Antibody Fv edits at a helical surface of gas vesicle protein GvpG

The starting design was an antibody Fv modelled against a helical, largely acidic surface of the bacterial gas vesicle protein GvpG. All structures and outcomes described here were computed, and none was measured. Numbering runs sequentially along each chain, rather than following an antibody scheme.

Target sequence: MGILTDLLLLPVTAPINGTIWIAEKLLEQAEGEIYDEGKVRGQLMEMELKLDLGEITEDEYMEAEEYLLERIKEIREYNASKAQQ

Starting design: VH: DVQLQESGPSLVKPSQTLSLTCSVTGDPVSRSSLSWIRKFPGNRLEYMGYVSYNGIALYNPSLKSRISITRDTSKNQYYLDLNSVTTEDTATYYCANRPRNYWGQGTLVTVSA VL: DIVLTQSPATLSVTPGNSVSLSCRASQSVEIYLHWYQQKSHESPRLLIKYDLMIASGIPSRFSGSGSGTDFTLSINSVETEDFGMYFCQQSNGKPFTFGGGTKLEIK

Predicted starting complex, target first:
């Protein structure tokens, strides 16, 4: 279960015209939130809390962790590329 | 609470196989990744390998074909087999799980003629 | 193998003071650097994961920093229960490796 996944699941197969512009605007806003390493690390801590409370299983935590760690890697790559521009 | 406990012989002769069991108890019981780590005299730690929650094992290349990590999910047990031991394999052996990060108490295995 | 070099080997501190422990990697481990504490006659305990995330149940006086090849564990206002061994461990490259450890002892 991931908030970031919900933001990125906007229809990629939607018709081109206005839907693409809307998706681009939402993606730009989501990039500001998605490319915030602190928020992604906060989501990982939230998943750990849910695991401790029994709200998710070990399998579910491991999958979420893998996804969120990949997001942190992407954020660092994005920030590094911006710093070189 | 999840508890891990290593068990097996405390003395093994050179050239034999060291066989250890990690027993998992407590609630909840679920599929976790289980690692084996050993601590040599002098406080050096070595990551030996793990078996993932999917059942896939990964081993430290330094142990190559000498090591086998397996599990029996019906017994909530994990196993370490280390073949052809030498005195350099004398260490305290730990099992540890992820994602909860519980560790067993460790068991000292001495390899001596 | 990725070598983790910890320094100093031994650090003497009076309770109440703050300390920093160093871990340097022979090549980048990105954020995949973790810190463990091991007290006498106990099993290792995870303190910090992924560079700077405090593990569940760990006091906030512990913090991690750094990235890539140069990492620091900081203990703000050391308490008597903090004395023992501290190890860094990387999980970016295989095999996973540990540092040689730093012994934190009472001055």
């Amino acid at each position: 279960m991931g908030i970031l996944t919900d933001l990125l699941l906007l229809p990629v197969t939607a018709p081109i015209n206005g839907t693409i512009w809307i998706a681009e605007k939402l993606l730009e806003q989501a990039e500001g939130e998605i490319y915030d390493e602190g928020k992604v690390r906060g989501q990982l801590m939230e998943m750990e809390l849910k695991l401790d409370l029994g709200e998710i299983t070990e399998d579910e935590y491991m999958e979420a962790e893998e996804y969120l760690l990949e997001r942190i890697k992407e954020i660092r790559e994005y920030n590094a590329s911006k710093a070189q521009q | 609470d999840v508890q891990l406990q290593e068990s097996g012989p405390s003395l093994v002769k050179p050239s034999q196989t060291l066989s250890l069991t990690c027993s998992v108890t407590g609630d909840p019981v679920s599929r976790s990744s289980l690692s084996w780590i050993r601590k040599f005299p002098g406080n050096r730690l070595e990551y030996m390998g793990y078996v993932s929650y999917n059942g896939i094992a990964l081993y430290n290349p330094s142990l190559k074909s000498r090591i086998s990590i397996t599990r029996d999910t019906s017994k909530n047990q994990y196993y370490l087999d280390l073949n052809s031991v030498t005195t350099e394999d004398t260490a305290t052996y730990y099992c540890a799980n992820r994602p909860r990060n519980y560790w067993g108490q460790g068991t000292l295995v001495t390899v001596s003629a | 193998d990725i070598v983790l070099t910890q320094s100093p080997a031994t650090l003497s501190v009076t309770p109440g003071n703050s300390v920093s422990l160093s871990c340097r990697a022979s090549q980048s481990v990105e954020i995949y650097l973790h810190w463990y504490q091991q007290k006498s006659h106990e099993s290792p305990r995870l303190l910090i994961k992924y560079d700077l995330m405090i593990a569940s149940g760990i006091p906030s006086r512990f913090s991690g920093s750094g990235s890539g090849t140069d990492f620091t564990l900081s203990i703000n206002s050391v308490e008597t229960e903090d004395f023992g061994m501290y190890f860094c461990q990387q999980s970016n490259g295989k095999p996973f490796t540990f540092g040689g450890g730093t012994k934190l002892e009472i001055k």

In heavy-chain CDR-H3, P99 rested against target L51, E58, Y61 and M62, while heavy-chain R31, R98 and R100 formed salt bridges with target D59, E65 and E58, respectively. Light-chain CDR-L2 lay alongside: its Y50 hydrogen-bonded to target R41 and E65 and leaned on L69, and its M53 covered target L44 and M45. Light-chain I31 met target I72 and R76, and light-chain framework residue K49 paired with target E48.

The first mutant, heavy-chain S30H + light-chain I31E + K49H, was computed to be strongly unfavorable. It could not be placed reliably on the target, so its new contacts were unknown. Heavy-chain S30 had made no stable contact. The light-chain edits put a charge where I31 had met target I72 and replaced the lysine that bonded to target E48 and Y61 with a mostly neutral histidine, either of which could have been costly.

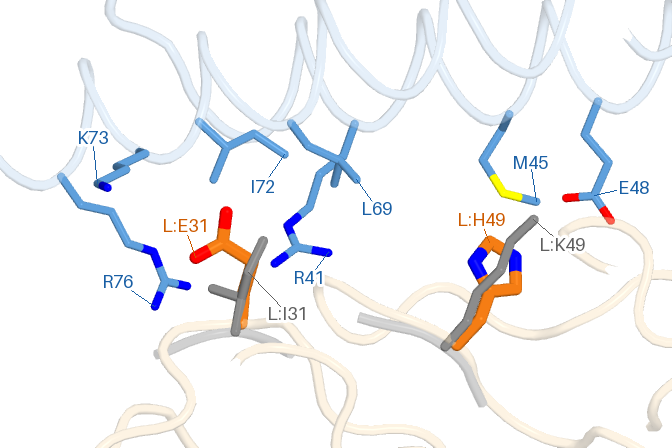
Light-chain I31E + K49H, overlaid on the earlier pose near target E48, I72 and R76, with old side chains gray, new ones orange and target residues blue. In every panel, a dashed line is a polar contact in that particular model; the text follows the consensus of the predictions, so the two can differ.

Heavy-chain S32L + light-chain M53I was computed to be unfavorable. The leucine, like the serine before it, only grazed target E58. The shorter, branched isoleucine left target L44 and M45 for R41, suggesting that it covered the hydrophobic patch poorly. The binder shifted, gaining hydrogen bonds to target E58 but losing the salt bridges of heavy-chain R31 and R100.

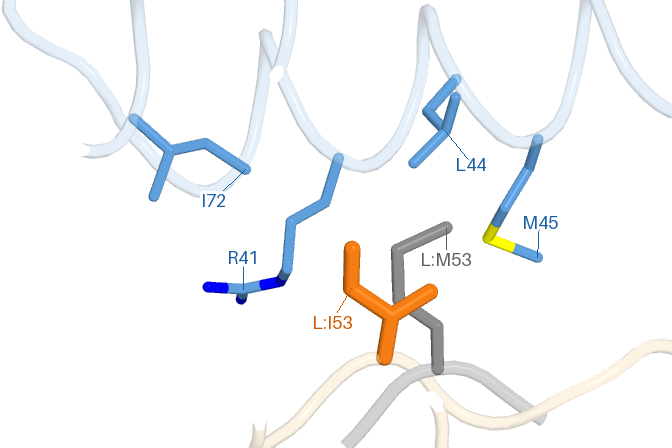
Light-chain M53I with target R41, L44, M45 and I72.

For heavy-chain P28S + P99A + light-chain N92Y, the computed effect was unfavorable, and the binding position was uncertain. Of the replaced residues, only heavy-chain P99 had held steady contact. Alanine offers less surface to target L51, Y61 and M62 and constrains the loop less, which made this edit the likeliest cause.

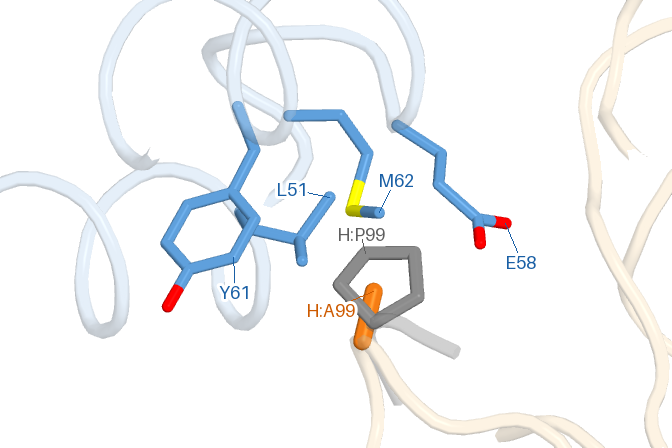
Heavy-chain P99A with target L51, E58, Y61 and M62.

Heavy-chain R100V + light-chain I31K gave a strongly unfavorable prediction, with no dependable model of the complex. Valine could not reproduce the arginine's salt bridge to target E58, and lysine brought a positive charge to a site beside target I72 and R76. Both charges had now appeared at light-chain position 31 in unfavorable mutants, consistent with a preference for a hydrophobic residue.

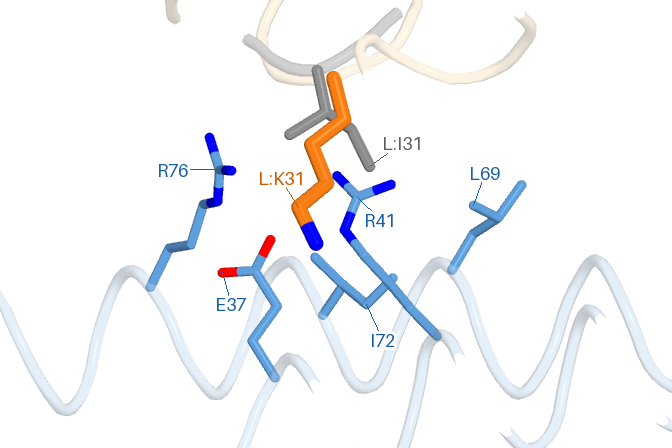
Light-chain I31K, overlaid on the earlier pose near target L69, I72 and R76.

The combination heavy-chain P28A + P99M + light-chain Y50Q was computed to be highly unfavorable and left the placement unresolved. Methionine is hydrophobic but lacks the compact ring that had fitted against target Y61 and M62. Glutamine can hydrogen-bond but lacks the aromatic face that had lain against target E65 and L69. Heavy-chain P28 had no steady partner to lose.

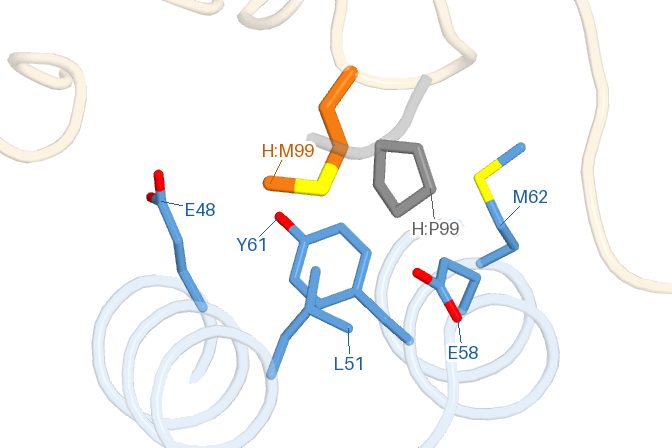
Heavy-chain P99M, overlaid on the earlier pose near target L51, E58, Y61 and M62.

Heavy-chain P99T + light-chain M53E came out as unfavorable in the calculation. The binder moved, and threonine left the proline's site to contact target E48 and hydrogen-bond to D52. Glutamate only brushed target R41 and M45, where methionine had covered L44 and M45. New hydrogen bonds to target E58 apparently did not compensate for the lost hydrophobic contacts.

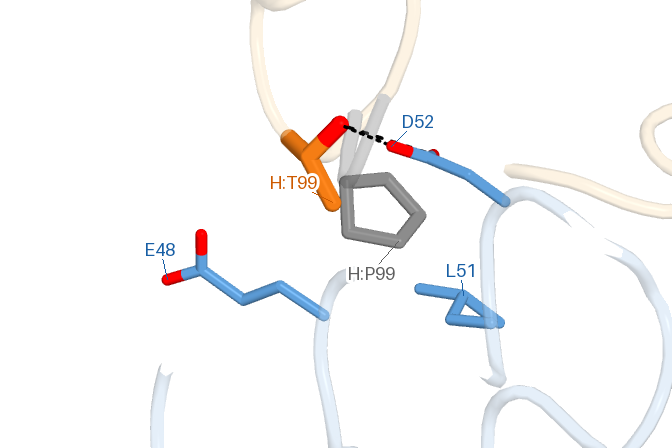
Heavy-chain P99T near target E48, L51 and D52, with the old binder overlaid on the new pose.

Light-chain Y32W + Y50F was computed to be unfavorable, and its orientation on the target was unclear. Light-chain Y32 had made only marginal contact with target L69. Phenylalanine kept the ring of light-chain Y50 but removed the hydroxyl, its likely hydrogen-bond donor to target E65. That loss or the added bulk of tryptophan could have been responsible.

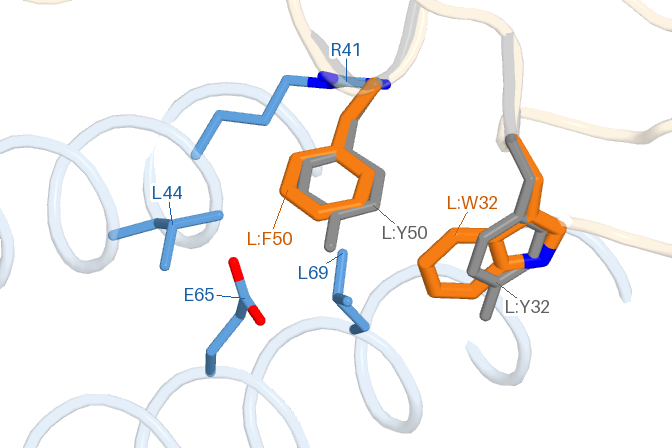
Light-chain Y32W + Y50F, overlaid on the earlier pose near target R41, L44, E65 and L69.

With heavy-chain P99K + light-chain D51N, the prediction was strongly unfavorable, and no trustworthy arrangement emerged. Although target E58 was nearby, a long, charged lysine was probably a poor match for the proline's mostly hydrophobic site. Asparagine also removed a negative charge that had sat at the fringe of target R41 and R76.

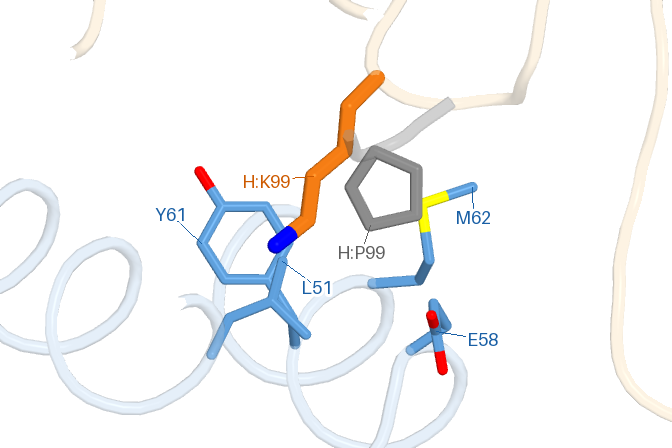
Heavy-chain P99K, overlaid on the earlier pose near target L51, E58, Y61 and M62.

Heavy-chain S30Y + R100V was computed to be unfavorable. Neither serine nor tyrosine engaged the target steadily, and valine lost both the arginine's contact with target L51 and its salt bridge to E58. Light-chain S56 also lost its hydrogen bonds to target E48 and D52. Arginine probably suited the site by combining a long aliphatic stem with a charged tip.

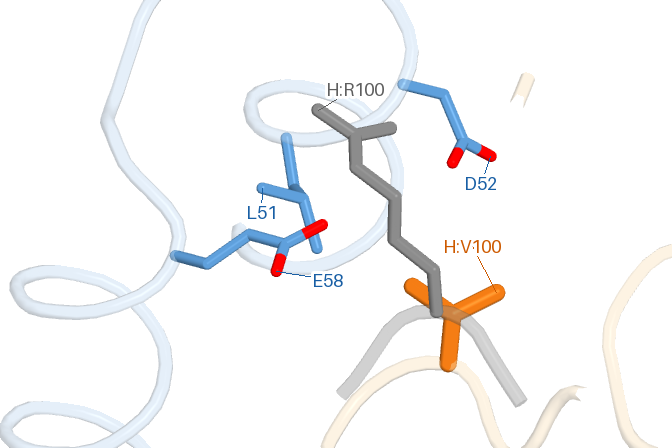
Heavy-chain R100V with target L51, D52 and E58.

Heavy-chain P28S + light-chain D51E + L52S was computed to be strongly favorable and became the best design so far. Where aspartate had scarcely reached target R41 and R76, the longer glutamate formed salt bridges with both, despite lying near the like-charged target E37. Light-chain S52 hydrogen-bonded to target R41 in place of the leucine's nonpolar contact, and light-chain I31 gained contact with target L69. Heavy-chain S28 only skimmed target E58. Better pairing with the target's arginines was the likeliest explanation, although no edit was tested alone. Subsequent mutants carried all three edits.

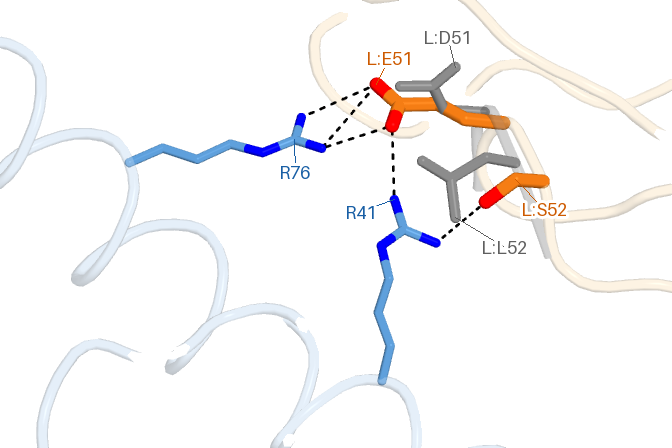
Light-chain D51E + L52S with target R41 and R76.

The computed result for light-chain E30I + Y50G was strongly unfavorable, with no reliable placement. Light-chain E30 had been only loosely associated with target R76. Glycine, however, removed the whole side chain that had lain against target L44, E65 and L69 and hydrogen-bonded to E65, probably the greater loss.

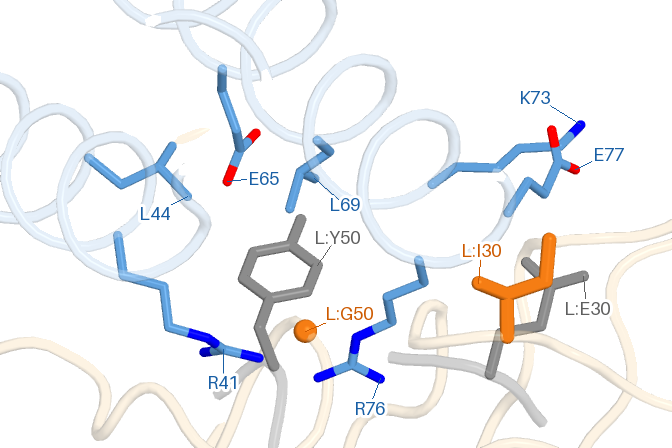
Light-chain E30I + Y50G with target R41, L44, E65, L69 and R76.

Heavy-chain R31K + light-chain S52Y + S56K was computed to be about neutral and was not retained. Heavy-chain K31 lost the arginine's salt bridge to target D59. Light-chain K56 formed one with target D52, replacing the serine's hydrogen bonds to E48 and D52. The tyrosine kept a hydrogen bond to target R41 and also lay against it. Gains and losses may have cancelled, or these positions may simply have been tolerant.

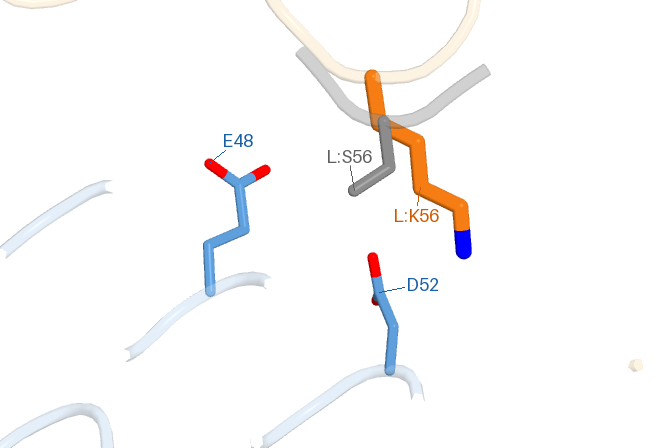
Light-chain S56K with target E48 and D52.

Heavy-chain Y53W + P99G proved strongly unfavorable by computation. Tryptophan made fuller contact with target D59 than tyrosine had, but glycine exchanged the proline's contacts with target L51, Y61 and M62 for a backbone hydrogen bond to E58. Heavy-chain R31, R98 and R100 all lost their salt bridges, suggesting that the rigid proline had also helped to position the charges around it.

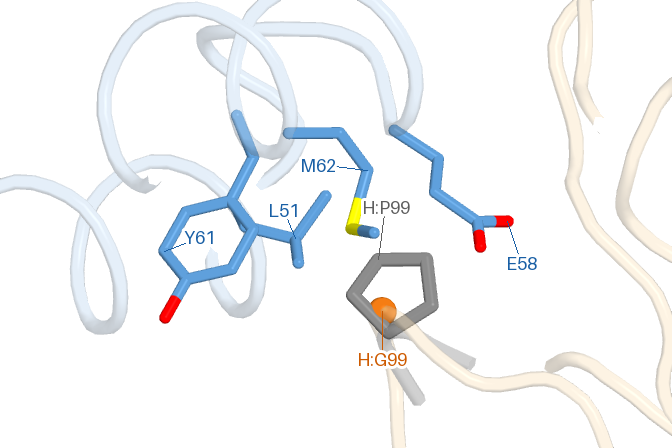
Heavy-chain P99G with target L51, E58, Y61 and M62.

Heavy-chain R98G + light-chain I54V was computed to be unfavorable. Glycine gave up the arginine's salt bridge to target E65 and its contact with M62, while valine added only a glancing contact with target M45. Heavy-chain P99 also parted from target L51. Hydrogen bonds from heavy-chain S33 and N97 to target E58 appeared, but seemed a poor substitute.

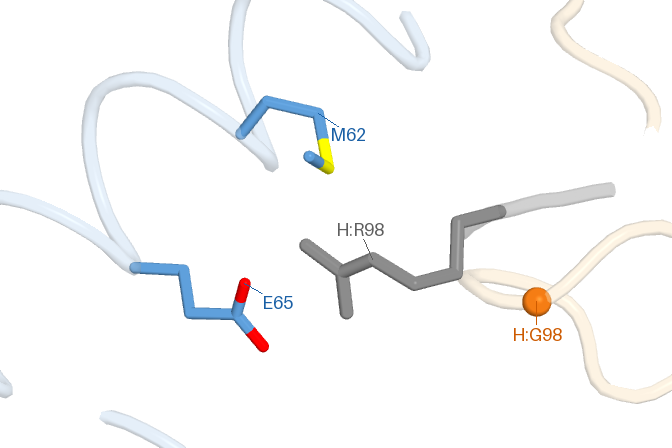
Heavy-chain R98G with target M62 and E65.

For heavy-chain S32L + R98S, the calculation was strongly unfavorable. Leucine could not keep the hydrogen bond that heavy-chain S32 made to target E58 in the best design so far, and the new serine made no lasting contact with target M62 or E65. Heavy-chain P99 lost target L51 and E58. Removing heavy-chain R98 had again coincided with a looser fit of its neighbor.

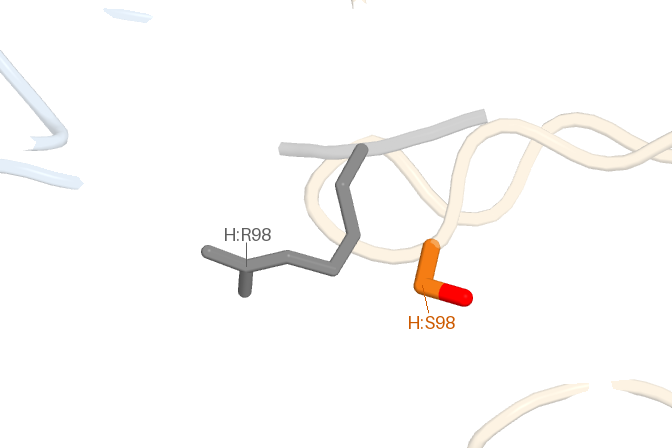
Heavy-chain R98S, with the old binder overlaid on the new pose and no target residue near enough to draw.

Heavy-chain R31G + light-chain M53W was computed to be favorable, and both edits were carried forward in a new best design so far. Tryptophan kept the methionine's contacts with target L44 and M45 and extended to E48, so its broad ring plausibly covered the patch better. Glycine gave up the salt bridge to target D59, which therefore appeared dispensable. Hydrogen bonds from light-chain K49 and S56 were also lost without preventing the gain.

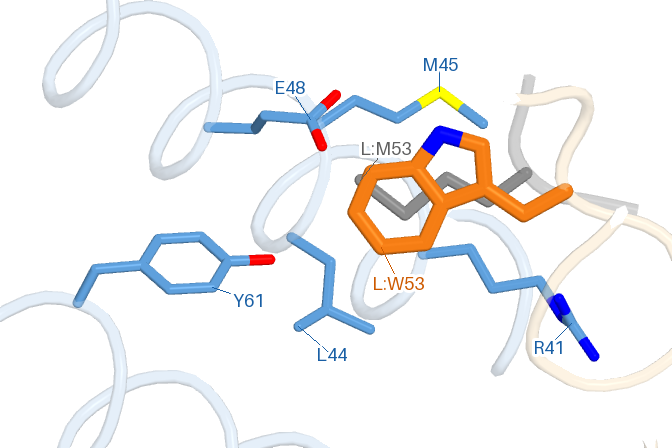
Light-chain M53W with target R41, L44, M45, E48 and Y61.

Heavy-chain P99A + light-chain S52F was computed to be strongly unfavorable. Alanine still met target E58 and M62 but no longer reached L51 or Y61, and heavy-chain R98 lost its salt bridge to target E65. Phenylalanine lay against target R41 and I72 without the serine's hydrogen bond. Since tyrosine had been tolerated there in a neutral mutant, bulk alone was an unlikely cause, leaving the missing proline or hydrogen bond as better candidates.

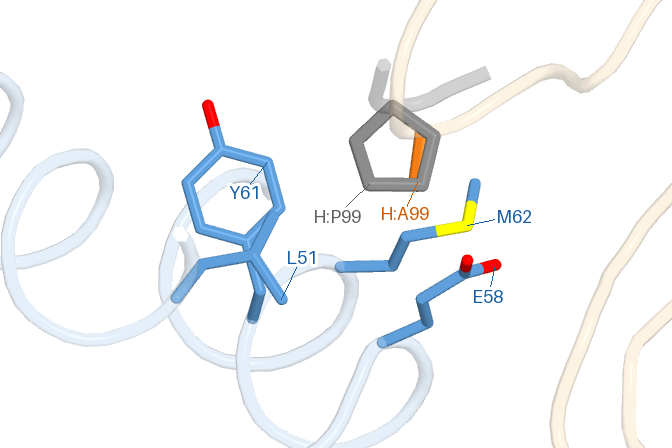
Heavy-chain P99A with target L51, E58, Y61 and M62.

The best design overall combined heavy-chain P28S + R31G with light-chain D51E + L52S + M53W. It was computed to be far more favorable than the starting design, and its interface was predicted with confidence.

Final design: VH: DVQLQESGPSLVKPSQTLSLTCSVTGDSVSGSSLSWIRKFPGNRLEYMGYVSYNGIALYNPSLKSRISITRDTSKNQYYLDLNSVTTEDTATYYCANRPRNYWGQGTLVTVSA VL: DIVLTQSPATLSVTPGNSVSLSCRASQSVEIYLHWYQQKSHESPRLLIKYESWIASGIPSRFSGSGSGTDFTLSINSVETEDFGMYFCQQSNGKPFTFGGGTKLEIK

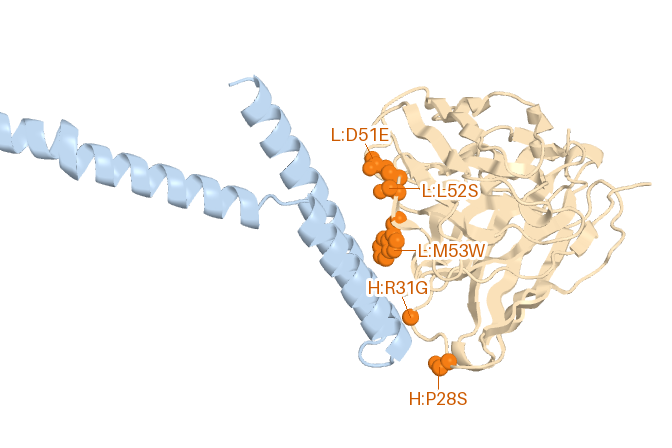
The final complex, with the target pale blue, the binder pale orange and side chains that differ from the start as orange spheres.

On this target, the predictions favored hydrophobic contacts flanked by well-matched charges. In the heavy chain, that meant a compact, rigid P99 against target L51, Y61 and M62, between R98 and R100, which paired with target E65 and E58. In the light chain, it meant a hydroxyl-bearing aromatic Y50 at target E65 and L69, a broad W53 over target L44 and M45, and a hydrophobic I31 near target I72. The basic target residues R41 and R76 were best met by light-chain E51, an acid long enough to reach both, with light-chain S52 hydrogen-bonding to R41. Light-chain K49 and heavy-chain S32 supplied further polar partners for target E48 and E58, whereas a salt bridge to target D59 was not needed.

The predictions argued against replacing heavy-chain P99 or light-chain Y50, shortening either CDR-H3 arginine, putting leucine at heavy-chain position 32 or a charge at light-chain position 31, and using isoleucine or glutamate at light-chain position 53. Extra hydrogen bonds to target E58 did not rescue mutants that had lost central contacts. Because every mutant combined several edits, these preferences remained inferences, best supported where different substitutions at one position agreed.